# Mutating an antibody Fv against a Mycolicibacter helix-turn-helix protein

The target was a sigma factor-like helix-turn-helix DNA-binding protein from Mycolicibacter.

Target sequence: MTTDDQARLRFDSASSALHRDLTPNRTTVAAALAQLSAEHRTLLHRAYYYGWSTEQIAVDLEIAEGSVKTQLHYALRTLQQTLRDMGPVP

Starting Fv, with the heavy chain (HC) and light chain (LC) each numbered sequentially: VH: QVQLVQSGAEVKKPGASVKVSCKASGYTFRIPEIHWVRQAPGQRLEWMGWIFFKLGDTKYSQKFQGRVTITRDTSASTAYMELSSLRSEDTAVYYCAGRDKKKKHAPGFAYWGQGTLVTVSS VL: DIQMTQSPSTLSASVGDRVTITCRASQSVIDELAWYQQKPGKAPKLLIYDATSLQSGVPSRFSGSGSGTEFTLTISSLQPDDFATYYCQQLLGFPATFGQGTKVEIK

The predicted pose of the binder on its target:
Amino acid sequence: MTTDDQARLRFDSASSALHRDLTPNRTTVAAALAQLSAEHRTLLHRAYYYGWSTEQIAVDLEIAEGSVKTQLHYALRTLQQTLRDMGPVP
Amino acid sequence: QVQLVQSGAEVKKPGASVKVSCKASGYTFRIPEIHWVRQAPGQRLEWMGWIFFKLGDTKYSQKFQGRVTITRDTSASTAYMELSSLRSEDTAVYYCAGRDKKKKHAPGFAYWGQGTLVTVSS
Amino acid sequence: DIQMTQSPSTLSASVGDRVTITCRASQSVIDELAWYQQKPGKAPKLLIYDATSLQSGVPSRFSGSGSGTEFTLTISSLQPDDFATYYCQQLLGFPATFGQGTKVEIK
């Protein structure tokens, strides 16, 4: 369960969704992350770039693991919407 | 108030191993992870790996994979870095380092051990 | 791995000078960039985190700017205590790579 959730919450899922809607590269994702709130950017940074599990993120931020899962879900949806709103990045 | 105190300098022969300790003291809150960084004479700082202190999980730089082992003893608030099959190019100062936990999105290393010189000579 | 390149490698300056050091990343690191000062025989000291944020206890003459792939550390009026080697580091991902350093020397 937790390992499956970690794999699904890692950026592999977000990366798949990005391919569905856009053909983004690492520069496009980085630009979108810069527009997010500090809280959302921290969660995605730890999950996507550090590759940390929801348990590791929970320890780092001193919040419940269930809260990490919920907040990551919202952060990913916000990232997806931000990427849609940006369109193709020059 | 947070201090990272490392074990003393070591002189080793090629092929040996070294184990450096890093004790966290003066800390009133938990450290999530400890990083190890080395610096050969006249060279840049080089990240080696981290350990998640509470969980024991590790990640190693590919350069050191297979030769480095990072461990911890939670009861002693101490992390350890062991480097095996030493070569002369492993001569360096080895540092442990940590983030300022008070700032949730501040990944810079605010705390550093004093460094441990490891000399590998034939 | 993300490669970090600093320029210049060495810089000669006088007390009171404005000093500018640059750091370039091989790919975007967003704002996950730290600057350190290191003196001989000492551990590095964190100056700037998140590209522009001044660490507690660091004099305000130090400032950081930039985002993405190009970053700058500025010392507005160099003091005797500032002769040291300076390193940038990306903390976007692991390995958390450092620049090769910029030595600031007395002119």

All structures and effects here were computed, with each verdict resting on a predicted interface and not on an experiment.

## 1. HC W50→K, HC L55→Y and LC Q27→E

Predicted affinity fell sharply relative to the starting design. In that parent, CDR-H2 supplied a nonpolar surface: HC W50 lay against target W52, and HC L55 against target E55, Q56 and V59. LC Q27, in CDR-L1, hydrogen-bonded to target R26.

The mutant could not be placed reliably, so its contacts were unknown. A charged lysine was probably a poor substitute for an indole beside the target's tryptophan, but the other mutations may also have contributed.

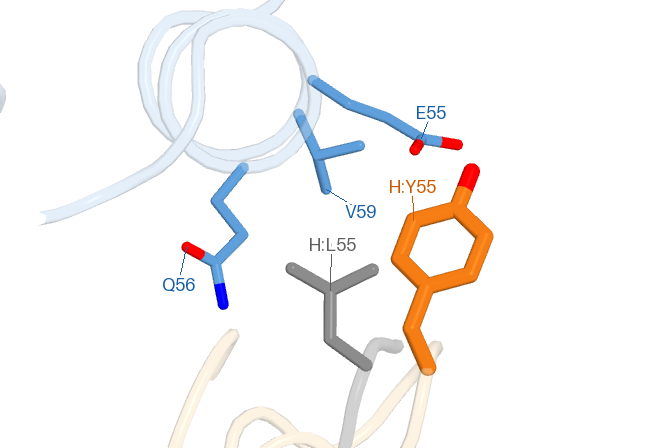
HC L55→Y beside target E55, Q56 and V59, with the old side chain in gray, the new one in orange and target residues in blue. Dashes in these pictures mark polar contacts in a single prediction; a bond that most other predictions lack is treated as absent in the text.

## 2. HC F52→Y and HC D57→T

This CDR-H2 pair was predicted to weaken binding severely. The parent's HC F52 sat against target W52, Q56 and V59, while HC D57 hydrogen-bonded to target Q56.

No dependable binding mode emerged. Tyrosine's hydroxyl may have lacked room or a partner, and threonine may not have reached the glutamine as aspartate did.

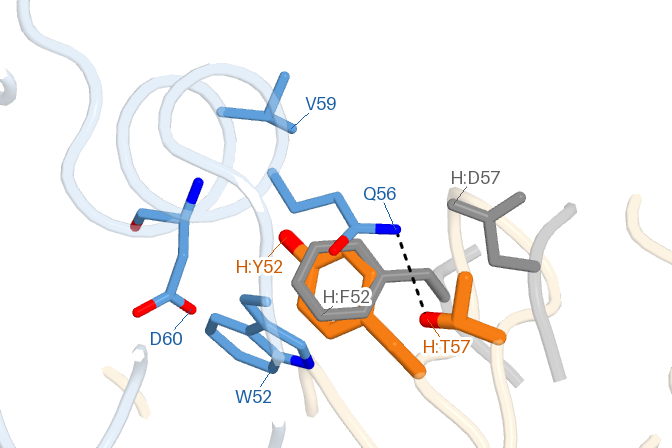
HC F52→Y and D57→T with target W52, Q56, V59 and D60.

## 3. HC E33→Q and HC F52→M

The modelled interaction got stronger. HC E33, in CDR-H1, had touched target W52 while holding its negative charge close to target D60. Glutamine kept the tryptophan contact and hydrogen-bonded to D60, so an amide of nearly the same shape plausibly turned repulsion into attraction.

HC M52 still met target W52 and Q56, though no longer V59. In CDR-H3, HC R99 gained a hydrogen bond to the target D60 backbone, HC K101 lost one to the target V59 backbone, and HC H105 left target H45. Although the charge change offered the simpler explanation, neither mutation was tested alone. Both were carried forward in the new parent.

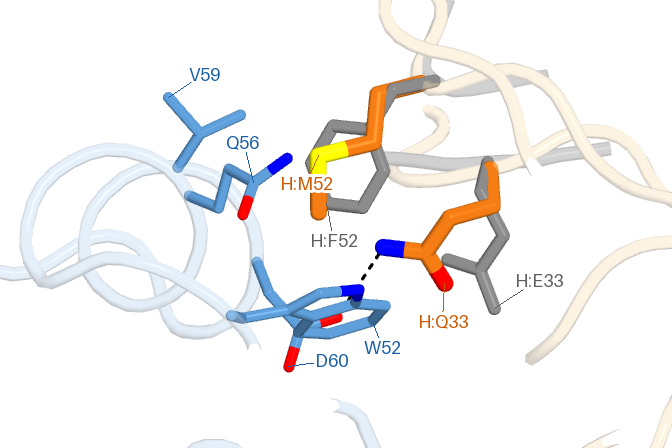
HC F52→M and E33→Q with target W52, Q56, V59 and D60.

## 4. HC P32→Y and HC H105→S

By the model, this mutant was much less likely to bind. HC P32 in CDR-H1 had only grazed target D60, whereas tyrosine reached target E62 and hydrogen-bonded to it. HC H105 had rested on target A38 and E39 and hydrogen-bonded to T42. Serine gave those up, making only a backbone hydrogen bond to target R46.

HC R99 also lost its bond to the target D60 backbone. The new contacts apparently could not make up for losing the imidazole, the proline's stiffness, or both.

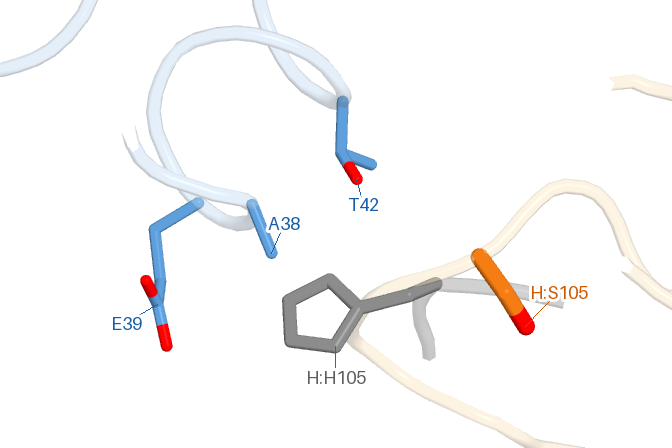
HC H105→S near target A38, E39 and T42.

## 5. HC L55→F and LC L91→I

These substitutions were predicted to be very harmful, and left no trustworthy pose. HC L55 had covered target E55, Q56 and V59, a surface that a rigid ring might fit less well. LC L91, in CDR-L3, had hydrogen-bonded through its backbone to target H45 and Y50. Isoleucine branches nearer the main chain and could have strained that loop, but the pair could not be separated.

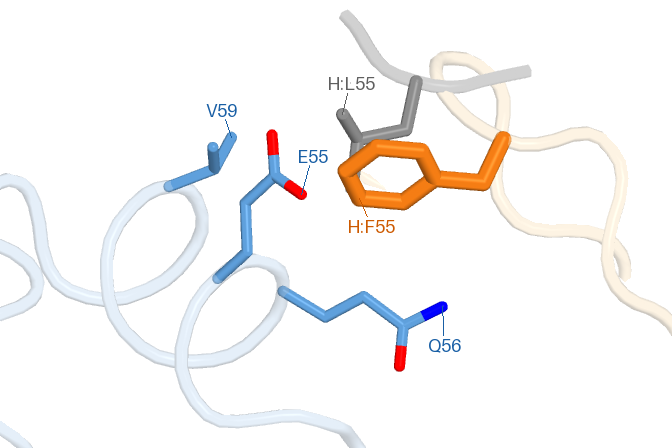
HC L55→F alongside target E55, Q56 and V59.

## 6. HC M52→L and HC L55→H

A steep fall in predicted affinity followed. The parent's HC M52 touched target W52 and Q56, and HC L55 continued that packing along the neighboring target helix. The model found no convincing placement for the mutant. Perhaps leucine could not follow methionine's flexible path, or histidine was a poor match for the surface around target V59.

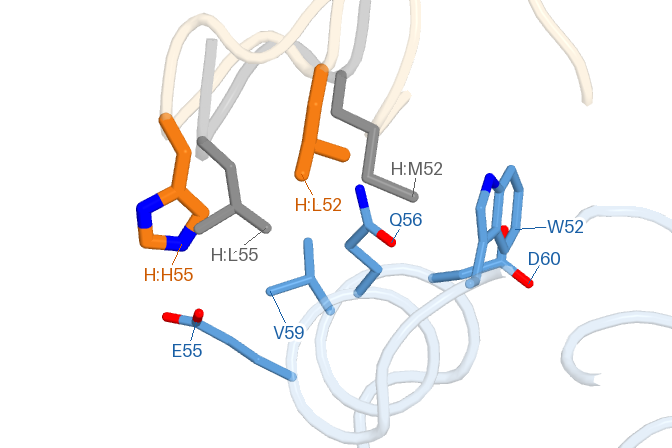
HC L55→H and M52→L, laid onto the parent's pose, with target W52, E55, Q56, V59 and D60.

## 7. HC K54→P and LC L91→I

The modelled interaction became far weaker. Yet HC P54 in CDR-H2 touched target V59 just as lysine had, and LC I91 kept the backbone hydrogen bonds to target H45 and Y50. The contacts did not explain the loss. LC L91→I was shared with mutant 5, which made it a suspect, though proline could also have constrained CDR-H2.

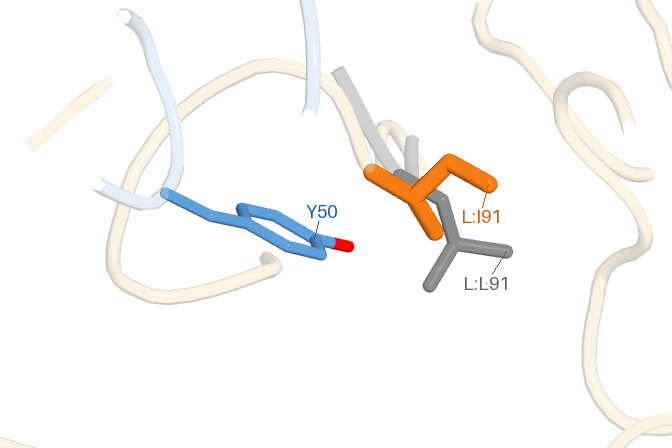
LC L91→I next to target Y50.

## 8. HC T28→S, LC D31→N and LC E32→Y

Predicted affinity rose. HC position 28 made no consistent target contact as either threonine or serine. In CDR-L1, LC D31 had formed a salt bridge with target R41, which asparagine only brushed. LC Y32 lay against target H45, as glutamate had.

The gain thus came despite a lost salt bridge. One reasonable inference was that an aromatic ring made a better partner for the histidine than a carboxylate, which is costly to strip of water. No mutant isolated that effect, and all three mutations passed into the new parent.

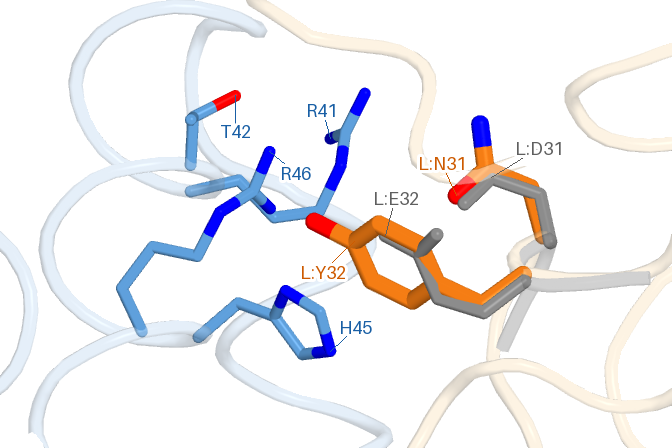
LC E32→Y and D31→N with target R41, T42, H45 and R46.

## 9. HC R99→Y and LC F94→S

This combination was predicted to weaken binding. HC R99 had formed a salt bridge with target D60 and hydrogen-bonded to its backbone, despite lying near the like charge of target R46. Tyrosine removed that repulsion and still hydrogen-bonded to D60, but could not pair with its charge.

In CDR-L3, serine lost the contact LC F94 had made with target Y50, while LC L92 gained one with target H45. Either the missing salt bridge or the missing ring could have accounted for the decline.

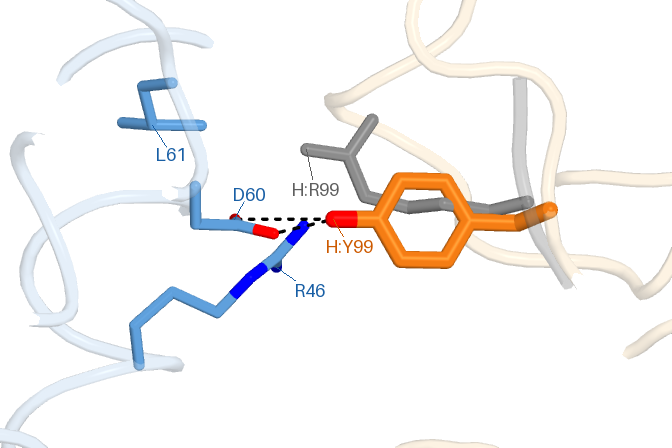
HC R99→Y among target R46, D60 and L61.

## 10. HC M52→I and HC R99→L

Predicted affinity dropped heavily, and the Fv shifted on the target. HC I52 touched target G51 in place of W52 and Q56. HC L99 lay against target Y50, with no polar group to hold D60.

HC Q33 likewise moved from target W52 and D60 to Y50, and HC W50 lost target W52. A new backbone hydrogen bond from LC G93 to target Y49 was not enough to compensate. Together with mutant 9, this suggested that the arginine helped position the heavy chain, although isoleucine may also have driven the shift.

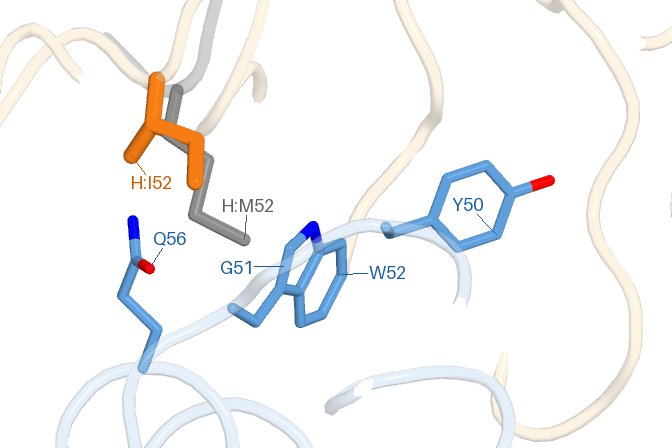
HC M52→I, with the parent laid onto the new pose, near target Y50, G51, W52 and Q56.

## 11. HC L55→R, LC I30→L and LC L91→P

The model rated this mutant far less likely to bind, and its pose moved. HC R55 formed a salt bridge with target E55 but gave up leucine's contacts with Q56 and V59. LC I30 in CDR-L1 had sat on target A30, L33 and A34, whereas leucine ended up against H45 and Y49. LC P91, which has no backbone NH, lost the hydrogen bonds to target H45 and Y50.

HC Q33 and HC W50 both left target W52, Q33 lost its bond to target D60, and HC D57 came near the like charge of target E55. The new salt bridge seemed a poor trade for so much disruption.

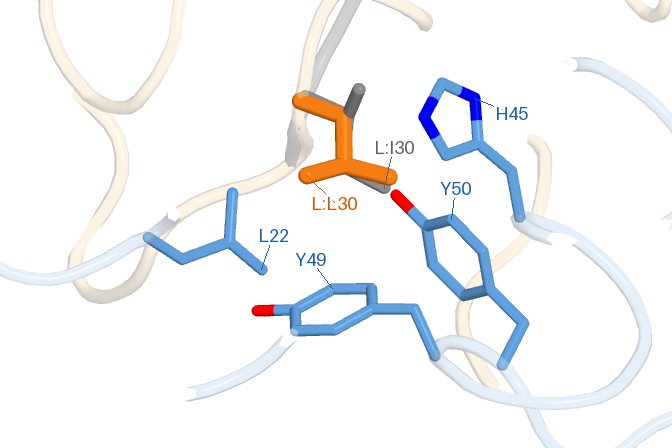
LC I30→L, with the parent laid onto the new pose, near target L22, H45, Y49 and Y50.

## 12. HC L55→E, HC H105→V and LC N31→R

These changes were predicted to be strongly harmful, and the complex was too uncertain for its contacts to be read. Each carried a chemical risk. Glutamate put a negative charge where HC L55 had touched target E55. Valine's side chain could not replace the hydrogen bond from HC H105 to target T42. Arginine added a positive charge where LC N31 had skimmed target R41.

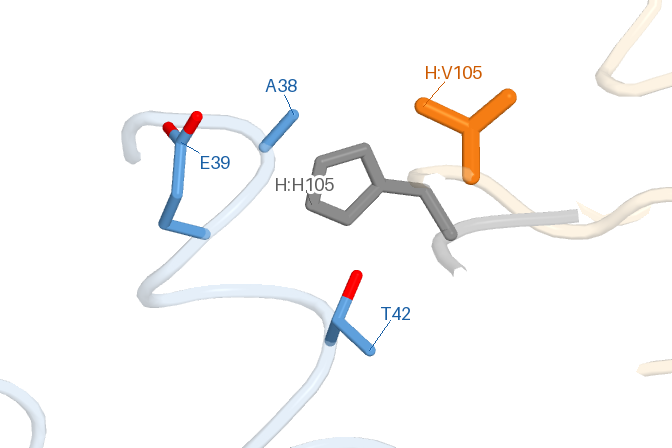
HC H105→V, laid onto the parent's pose, with target A38, E39 and T42.

## 13. HC K101→R and LC F94→Y

Predicted affinity was essentially unchanged. HC R101 preserved lysine's packing and salt bridge with target E62, and LC Y94 met target Y50 as phenylalanine had. Keeping the charge at one site and the ring at the other appeared sufficient. With no clear gain, the parent was retained.

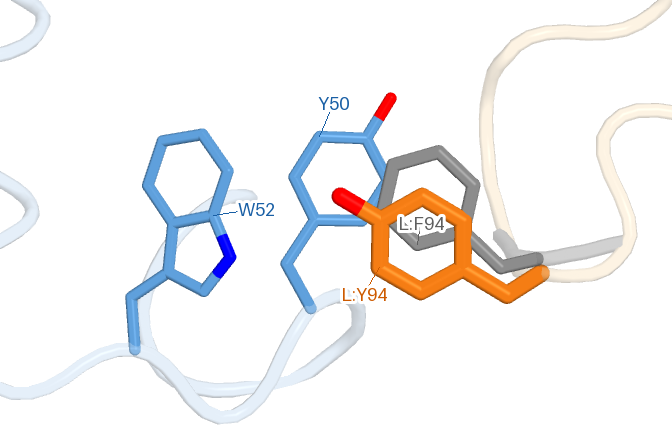
LC F94→Y with target Y50 and W52.

## 14. LC N31→V and LC Y32→A

The modelled interaction got weaker. LC V31 was as marginal against target R41 as asparagine, but LC A32 hardly reached target H45, which tyrosine had covered. HC H105 moved to target R41, losing A38, E39 and its hydrogen bond to T42, while LC Q27 gained a bond to target R26.

This fitted the idea from mutant 8 that the ring mattered, though valine's share remained unknown.

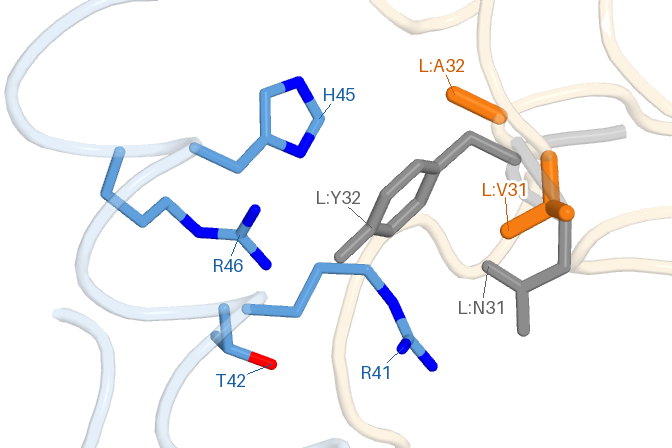
LC Y32→A and N31→V with target R41, T42, H45 and R46.

## 15. HC P32→G, HC L55→V and HC K101→H

Binding was predicted to weaken greatly. HC G32 lost proline's faint contact with target D60. The shorter HC V55 left target E55 and Q56 and scarcely reached V59. HC H101 touched target D60 in place of lysine's salt bridge with E62, and HC R99 lost its bond to the D60 backbone. Reduced packing, lost charge pairing and a looser CDR-H1 could all have contributed.

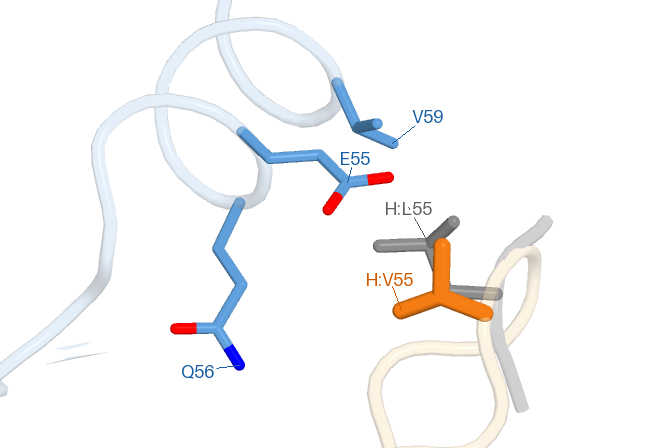
HC L55→V beside target E55, Q56 and V59.

## The best design and what the predictions favor

The best design was mutant 8, carrying HC T28→S, E33→Q and F52→M with LC D31→N and E32→Y. Its interface was confidently modelled, and its predicted affinity was far above that of the starting Fv.

Final sequence: VH: QVQLVQSGAEVKKPGASVKVSCKASGYSFRIPQIHWVRQAPGQRLEWMGWIMFKLGDTKYSQKFQGRVTITRDTSASTAYMELSSLRSEDTAVYYCAGRDKKKKHAPGFAYWGQGTLVTVSS VL: DIQMTQSPSTLSASVGDRVTITCRASQSVINYLAWYQQKPGKAPKLLIYDATSLQSGVPSRFSGSGSGTEFTLTISSLQPDDFATYYCQQLLGFPATFGQGTKVEIK

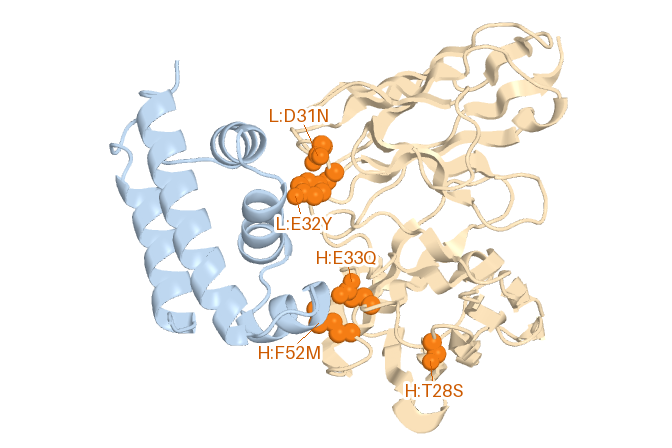
The final complex, with the target in pale blue, the Fv in pale orange and side chains that differ from the start as orange spheres.

Because mutations always came in groups, preferences at single positions remained inferences. Around target W52, Q56 and V59, the predictions favored nonpolar packing from HC W50, M52 and L55, with HC D57 hydrogen-bonding to Q56. Every mutant that replaced HC L55 fared much worse, whether the substitute was aromatic, charged or smaller. At the acidic target residues D60 and E62, they favored a neutral amide at HC 33, arginine at HC 99, and lysine or arginine at HC 101.

Along the target helix running from A38 to Y50, they favored histidine at HC 105 for T42, tyrosine at LC 32 for H45, and an aromatic ring at LC 94 for Y50. LC L91 and L92 supplied backbone hydrogen bonds there, while LC I30 covered target A30, L33 and A34. The predictions argued against placing acids beside target E55 or D60, shrinking the rings at the interface, introducing isoleucine or proline at LC 91, and giving up established packing for a new salt bridge.